# Mutating a nanobody against an XRE-family HTH domain

The target is the XRE-family helix-turn-helix (HTH) domain of a DNA-binding transcriptional regulator from Flavobacteriaceae.

Target sequence: MFFVDFCSMSRTRKNPIPEIVVLFGKRIKELRLERKMSQMDVGAALGIDRENIRKYEKGLQEPKLSTIIKFAELFEVDFEKLVSNS

Starting nanobody, numbered sequentially along the chain: QVQLAESGGGLVQAGGSLRLSCAASGRDFDDVSMGWFRQAPGKERDFVAGILIRFGGTYYADSVKGRFTITRDNYKNTLYLQMDSLKPEDTAVYYCKGRVGDRYTGEKYTVWGQGTLVTVSS

This is the structural model for those sequences.
Amino acid sequence: MFFVDFCSMSRTRKNPIPEIVVLFGKRIKELRLERKMSQMDVGAALGIDRENIRKYEKGLQEPKLSTIIKFAELFEVDFEKLVSNS
Amino acid sequence: QVQLAESGGGLVQAGGSLRLSCAASGRDFDDVSMGWFRQAPGKERDFVAGILIRFGGTYYADSVKGRFTITRDNYKNTLYLQMDSLKPEDTAVYYCKGRVGDRYTGEKYTVWGQGTLVTVSS
């Protein structure tokens, strides 16, 4: 089952998911839960499919700048709260 | 400075309807999200409904989903809350809330209206 293609692994390694994308997902999840909103509620408010909300929260998809702004407006937080390293 | 003024409250029978209005006035602000909150006697102020002005998305507390509808007339700069199928537990002072940004500093701040009383009799 486990076939490892050395050439594929060494030359085509995907870029690791940036830590800031993972932190963003964690922050929007925390903010959503503080406001007692479901992922569906956030999706409806932002015009974003619930599955994409799930992906953002898990750090599986990097948000566009416009998406980050939507979250900041919904949760009433400064943009930097969502994108800072700490 | 932004100011908010609510109107449309009153006494209504259970099962009835009311429409609240919130007129916003002022200059030099950007990116307003707005919402309705309510405070029953002896209770904390609770979220009812919100709207994102730029994107138009709406969201509601579970207790009012399907009965209340938040809308905004950007032309009149007025926020509305249509309240249908009212229940005695909807009795509260309803407050309009705005989240605005100072156009010059970019600082965000919250503005509240004075409130309008809604009484739902059984």

All structures and binding effects described here were predicted by computer, not measured in a laboratory.

## Step 1: R99G

R99G, in the nanobody's CDR3, was predicted to destabilize the complex severely. Arg99 had rested against Glu76 in a target loop, and with glycine no reliable binding mode emerged. Losing that side chain probably removed important support.

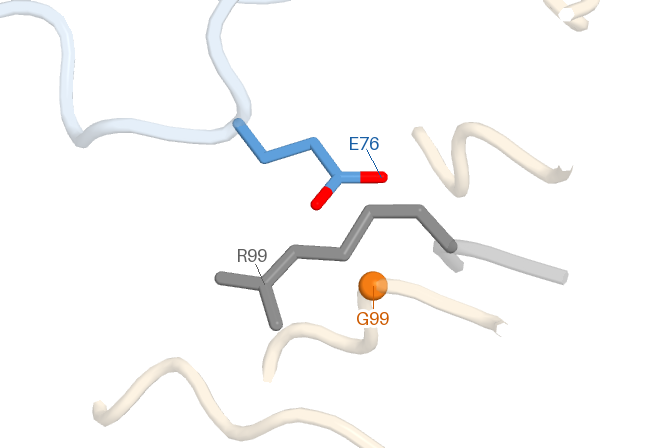
R99G near target Glu76, with the old side chain in gray, the new one in orange and target residues in blue. These views use one predicted model apiece and draw its polar contacts as dashes; the text follows the consensus of the predictions, so the two can differ.

## Step 2: R99I

R99I also ranked far worse than the starting design. The model could not place this variant with confidence, which suggests that a short, branched hydrocarbon was no substitute for arginine's reach toward target Glu76.

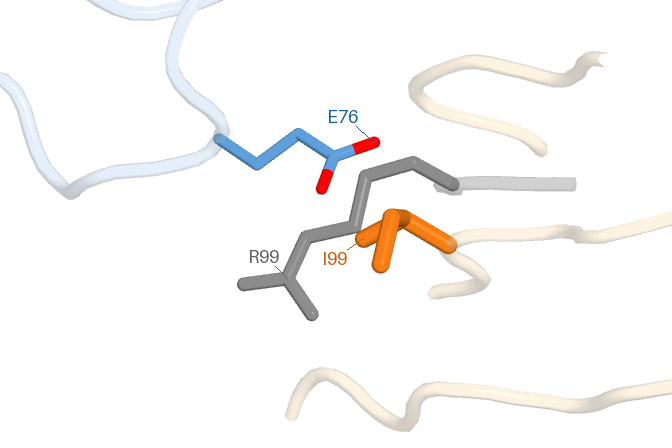
R99I and the target's Glu76.

## Step 3: R54Y

With R54Y in CDR2, predicted binding was reduced. Arg54 had formed a salt bridge with Glu73 on a target helix. Tyr54 and its neighbor Ile53 hydrogen-bonded to Glu73 through their backbones instead, which apparently did not repay the lost charge pair.

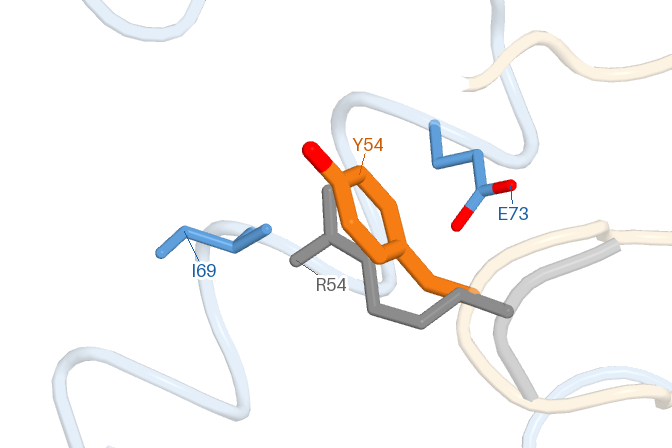
R54Y with target Ile69 and Glu73.

## Step 4: G57P

G57P was computed to be highly unfavorable. Gly57 in CDR2 had only grazed the target's helical Ala44 and Ala45, yet proline left the docking uncertain. Its ring may have forbidden a backbone shape that glycine allowed.

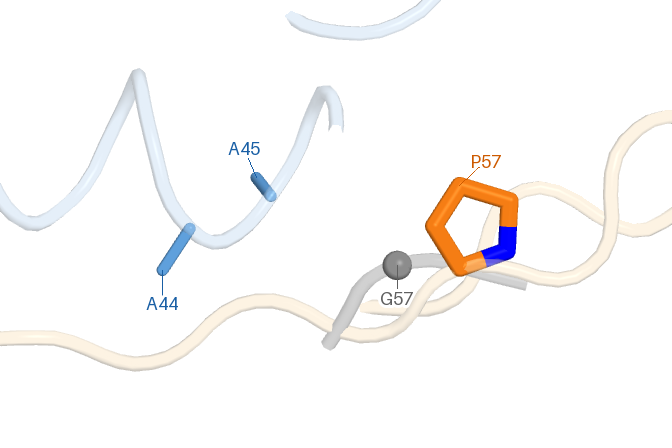
G57P beside target Ala44 and Ala45.

## Step 5: S33K

S33K in CDR1 was predicted to stabilize the complex and became the running best. Ser33 had scarcely reached target Glu73 and Glu76. Lys33 lay against Glu76, formed a salt bridge with it and hydrogen-bonded to the backbone of target Leu74. A long, positive side chain seemed well matched to this acidic patch.

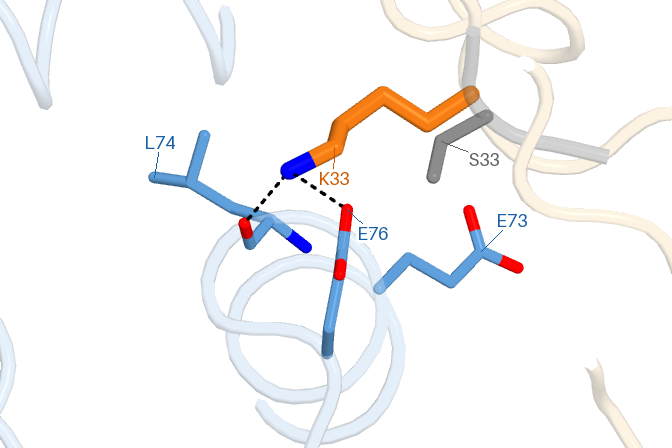
S33K with target Glu73, Leu74 and Glu76.

## Step 6: F55N

F55N underperformed the running best in silico by a wide margin. The ring of Phe55 in CDR2 had leaned on the target's helical Lys70, whereas asparagine yielded no dependable arrangement. A small amide likely offered too little surface for the hydrocarbon stem of that lysine.

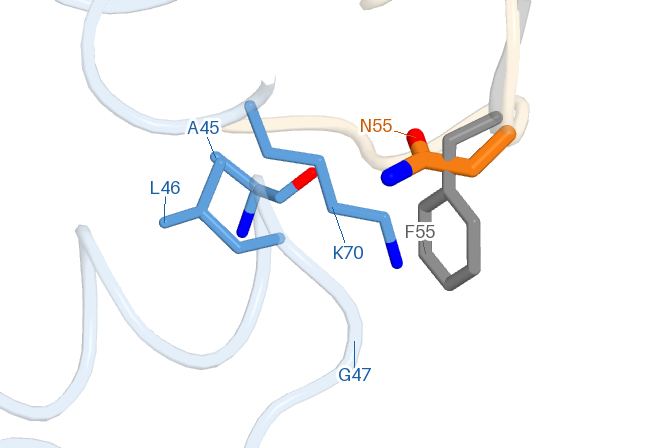
F55N laid onto the earlier design's pose, with target Ala45, Leu46, Gly47 and Lys70.

## Step 7: F55W

F55W improved predicted binding and was carried forward alongside Lys33. Trp55 kept the packing against target Lys70 and added a hydrogen bond to target Glu73. Tryptophan offers both a broad aromatic face and an NH donor, a plausible fit for this pair of residues.

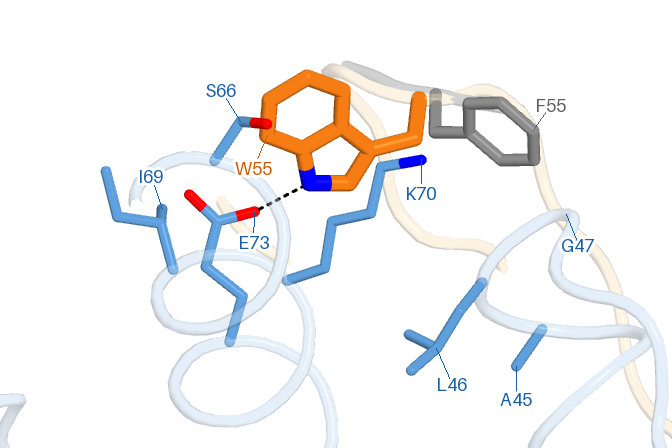
F55W among target residues including Ser66, Ile69, Lys70 and Glu73.

## Step 8: L52P

L52P ranked far below the running best. Leu52 in CDR2 had nestled against target Glu73 and Leu74, and the proline variant had no trustworthy placement. Proline may have both shortened that nonpolar contact and distorted the loop's backbone.

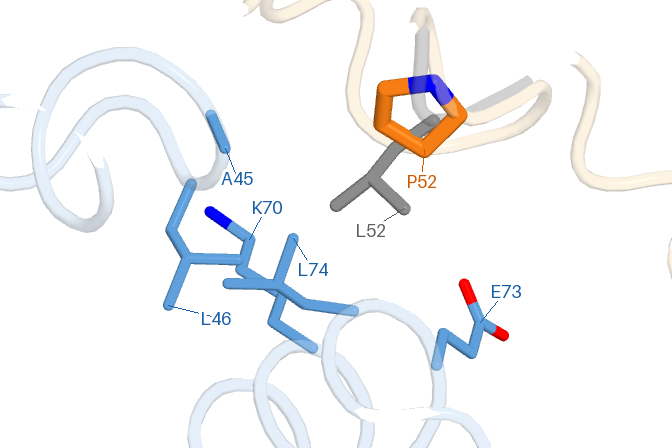
L52P laid onto the earlier design's pose, with target residues including Lys70, Glu73 and Leu74.

## Step 9: K33Y

K33Y was predicted to destabilize the complex greatly. Tyrosine could not reproduce the salt bridge from Lys33 to target Glu76, and the model no longer settled on a convincing complex. Together with the earlier serine, this suggested that charge and flexible reach mattered more here than bulk.

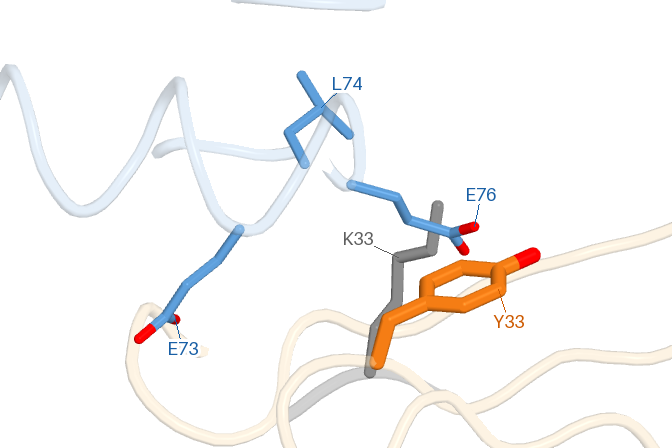
K33Y laid onto the earlier design's pose, with target Glu73, Leu74 and Glu76.

## Step 10: R99Y

R99Y outperformed the running best in silico and was kept, joining Lys33 and Trp55. Tyr99 packed against target Glu76 just as Arg99 had, so the contacts alone did not explain the gain. Arginine and tyrosine both end in a flat, far-reaching group that glycine and isoleucine lack, although those two were tested before Lys33 and Trp55 arrived.

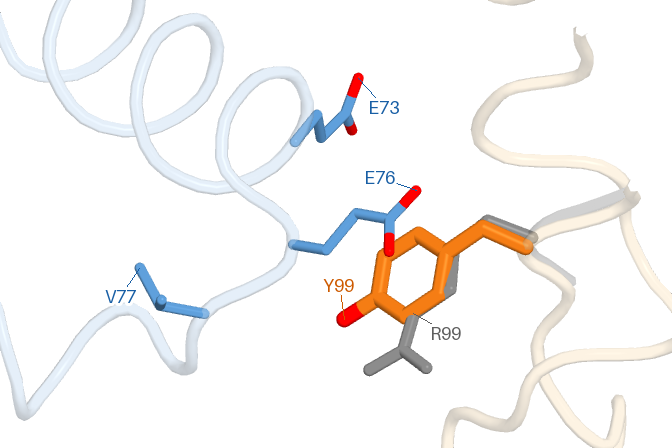
R99Y with target Glu73, Glu76 and Val77.

## Step 11: G57H

G57H was computed to be unfavorable. Where glycine had made only glancing contact, His57 pressed against target Ala45, Leu46 and Gly47 and hydrogen-bonded to Lys70 and the Leu46 backbone. However, the nanobody's Tyr59 lost its contact with target Met37. The added bulk may have shifted the loop at a cost greater than the new bonds were worth.

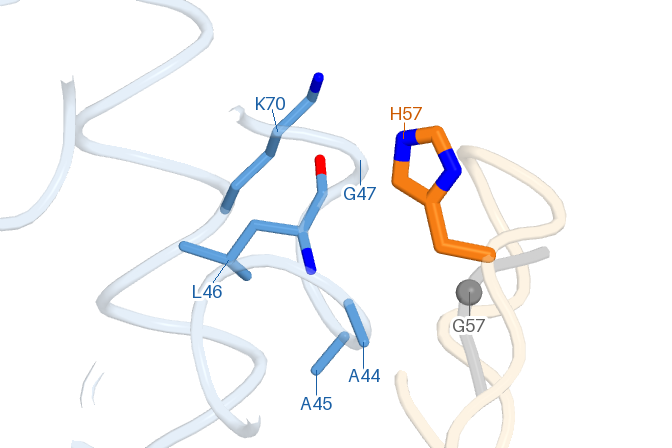
G57H with target Ala44, Ala45, Leu46, Gly47 and Lys70.

## Step 12: L52I

Predicted binding was reduced by L52I. Isoleucine still touched target Glu73 and Leu74, and the nanobody's Arg54 even gained packing against Glu73. These contacts did not account for the drop, though branching closer to the backbone may have fitted less comfortably.

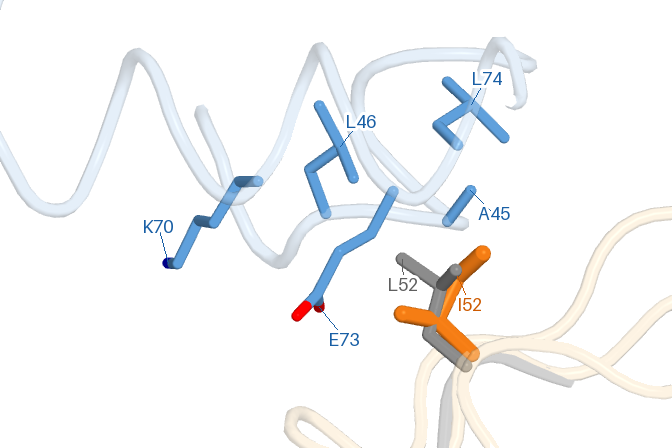
L52I with target residues including Lys70, Glu73 and Leu74.

## Step 13: V32I

V32I in CDR1 left predicted binding essentially unchanged, so the running best kept valine. Both side chains rested against target Glu73, and the extra carbon found no new partner.

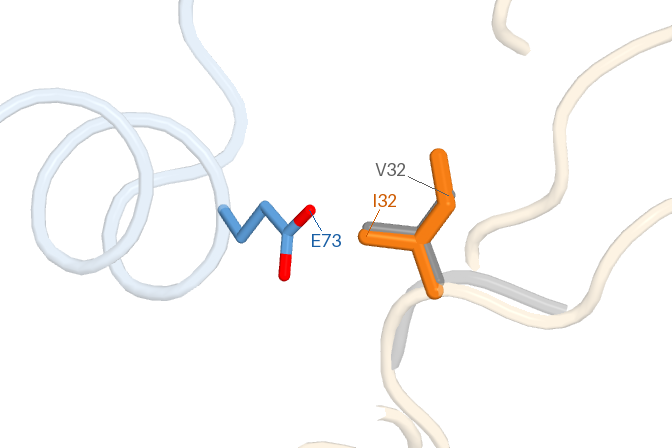
V32I beside target Glu73.

## Step 14: R54P

R54P was computed to be strongly unfavorable. The salt bridge from Arg54 to target Glu73 dwindled to a faint touch. Proline, like tyrosine, removed the positive charge, and its backbone constraint may explain why the penalty was larger.

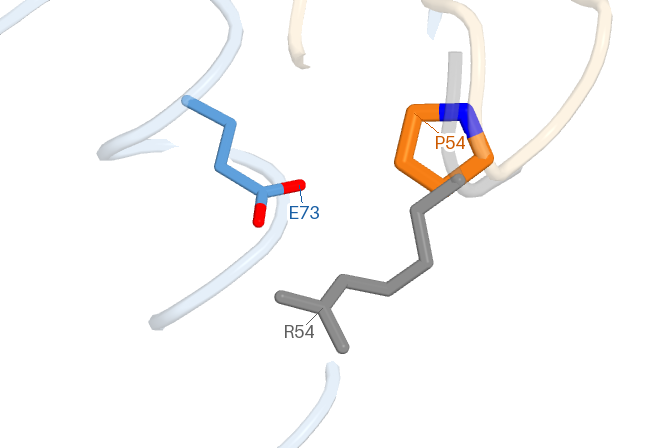
R54P and the target's Glu73.

## Step 15: V32Y

V32Y ranked about level with the running best and was not adopted. Tyrosine lay against target Glu73 as valine and isoleucine had, suggesting that this position had room for a larger residue but little to offer it.

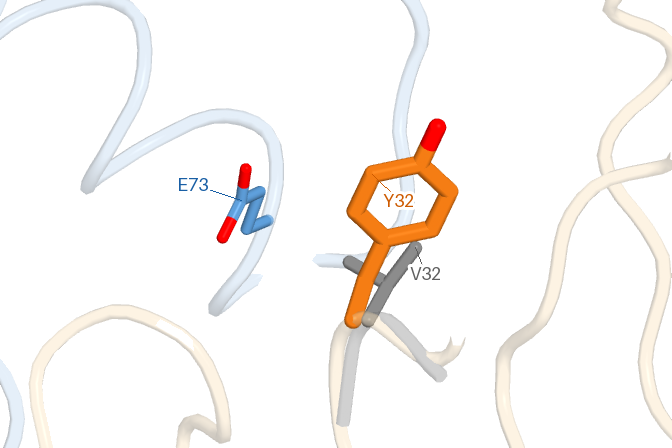
V32Y beside target Glu73.

## Step 16: T58F

T58F in CDR2 ranked much worse than the running best. Threonine and phenylalanine alike only brushed target Ala44 and Ala45, so the interface contacts gave no explanation. Thr58 may have helped maintain the nanobody's own local structure.

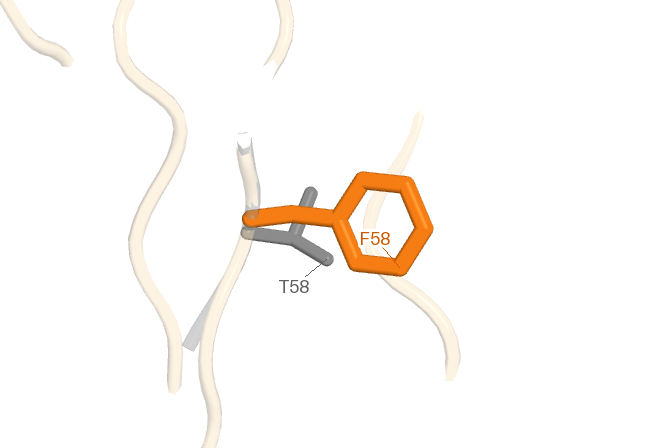
T58F, with no target residue close enough to be drawn.

## Step 17: K97E

K97E in CDR3 was predicted to destabilize the complex. Lys97 had formed a salt bridge with target Glu76, and glutamate put two negative charges close together instead. The nanobody's Leu52 picked up a contact with target Ala45, which seemingly could not offset the reversal.

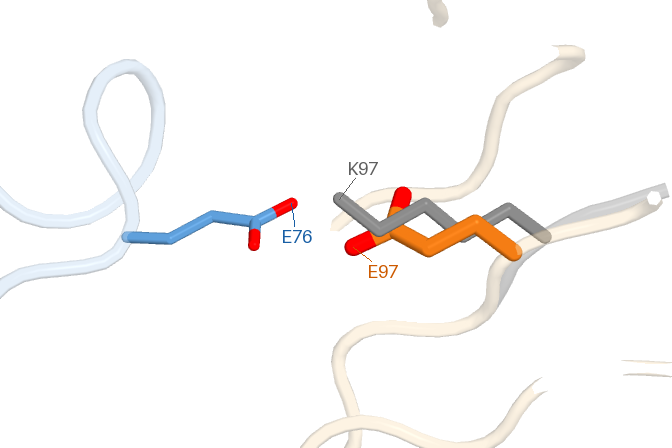
K97E and the target's Glu76.

## Step 18: G57K

G57K underperformed in silico. Lys57 reached further than glycine, packing against target Ala45 and Leu46, and the nanobody's Tyr99 gained a hydrogen bond to the backbone of target Glu76. Meanwhile, Leu52 let go of target Leu74, Tyr59 of target Met37, and framework Lys65 of its salt-bridge partner, target Asp41. As with histidine, filling this position appeared to unsettle contacts elsewhere.

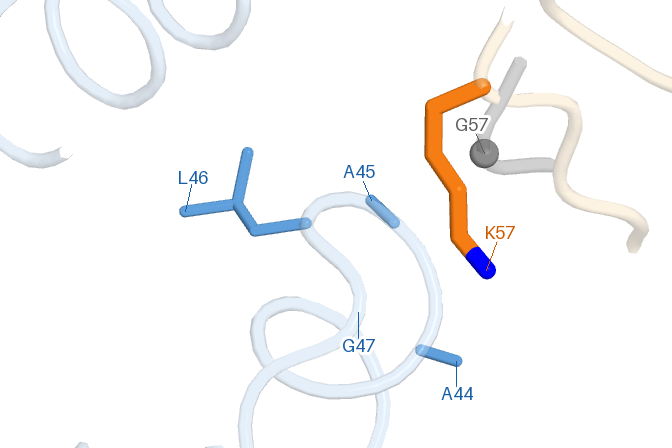
G57K with target Ala44, Ala45, Leu46 and Gly47.

## The final design: S33K+F55W+R99Y

The best design overall carried S33K+F55W+R99Y. It ranked far better than the starting nanobody, and its interface was predicted with confidence.

Final sequence: QVQLAESGGGLVQAGGSLRLSCAASGRDFDDVKMGWFRQAPGKERDFVAGILIRWGGTYYADSVKGRFTITRDNYKNTLYLQMDSLKPEDTAVYYCKGYVGDRYTGEKYTVWGQGTLVTVSS

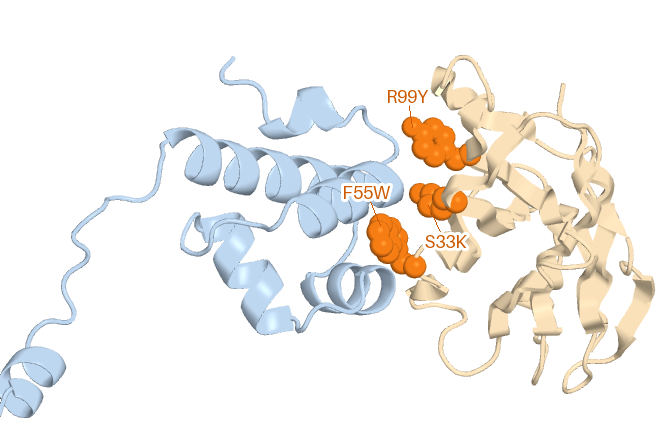
The whole final complex, with the target in pale blue, the nanobody in pale orange and the side chains changed by S33K+F55W+R99Y as orange spheres.

## What this target wants from a binder

The predictions favored positive charge facing the target's two glutamates: nanobody Lys33 and Lys97 against Glu76, and Arg54 against Glu73. They also favored aromatic residues close by, with Tyr99 resting on Glu76 and Trp55 covering target Lys70 while hydrogen-bonding to Glu73.

On the more hydrophobic part of the site, leucine was preferred at nanobody position 52, against target Leu74. Tyr59 covered target Met37, Ala45 and Leu74, and framework Lys65 paired with target Asp41. Neither was mutated, nor was the nanobody's Asp62, whose like charge remained near Asp41. Position 32 accepted valine, isoleucine or tyrosine about equally.

The predictions argued against proline at nanobody positions 52, 54 and 57, against giving up the positive charges at 33, 54 and 97, and against asparagine at 55 or glycine and isoleucine at 99. They also favored keeping Gly57 and Thr58, even though both made little contact with the target: no replacement helped, including those that touched it more.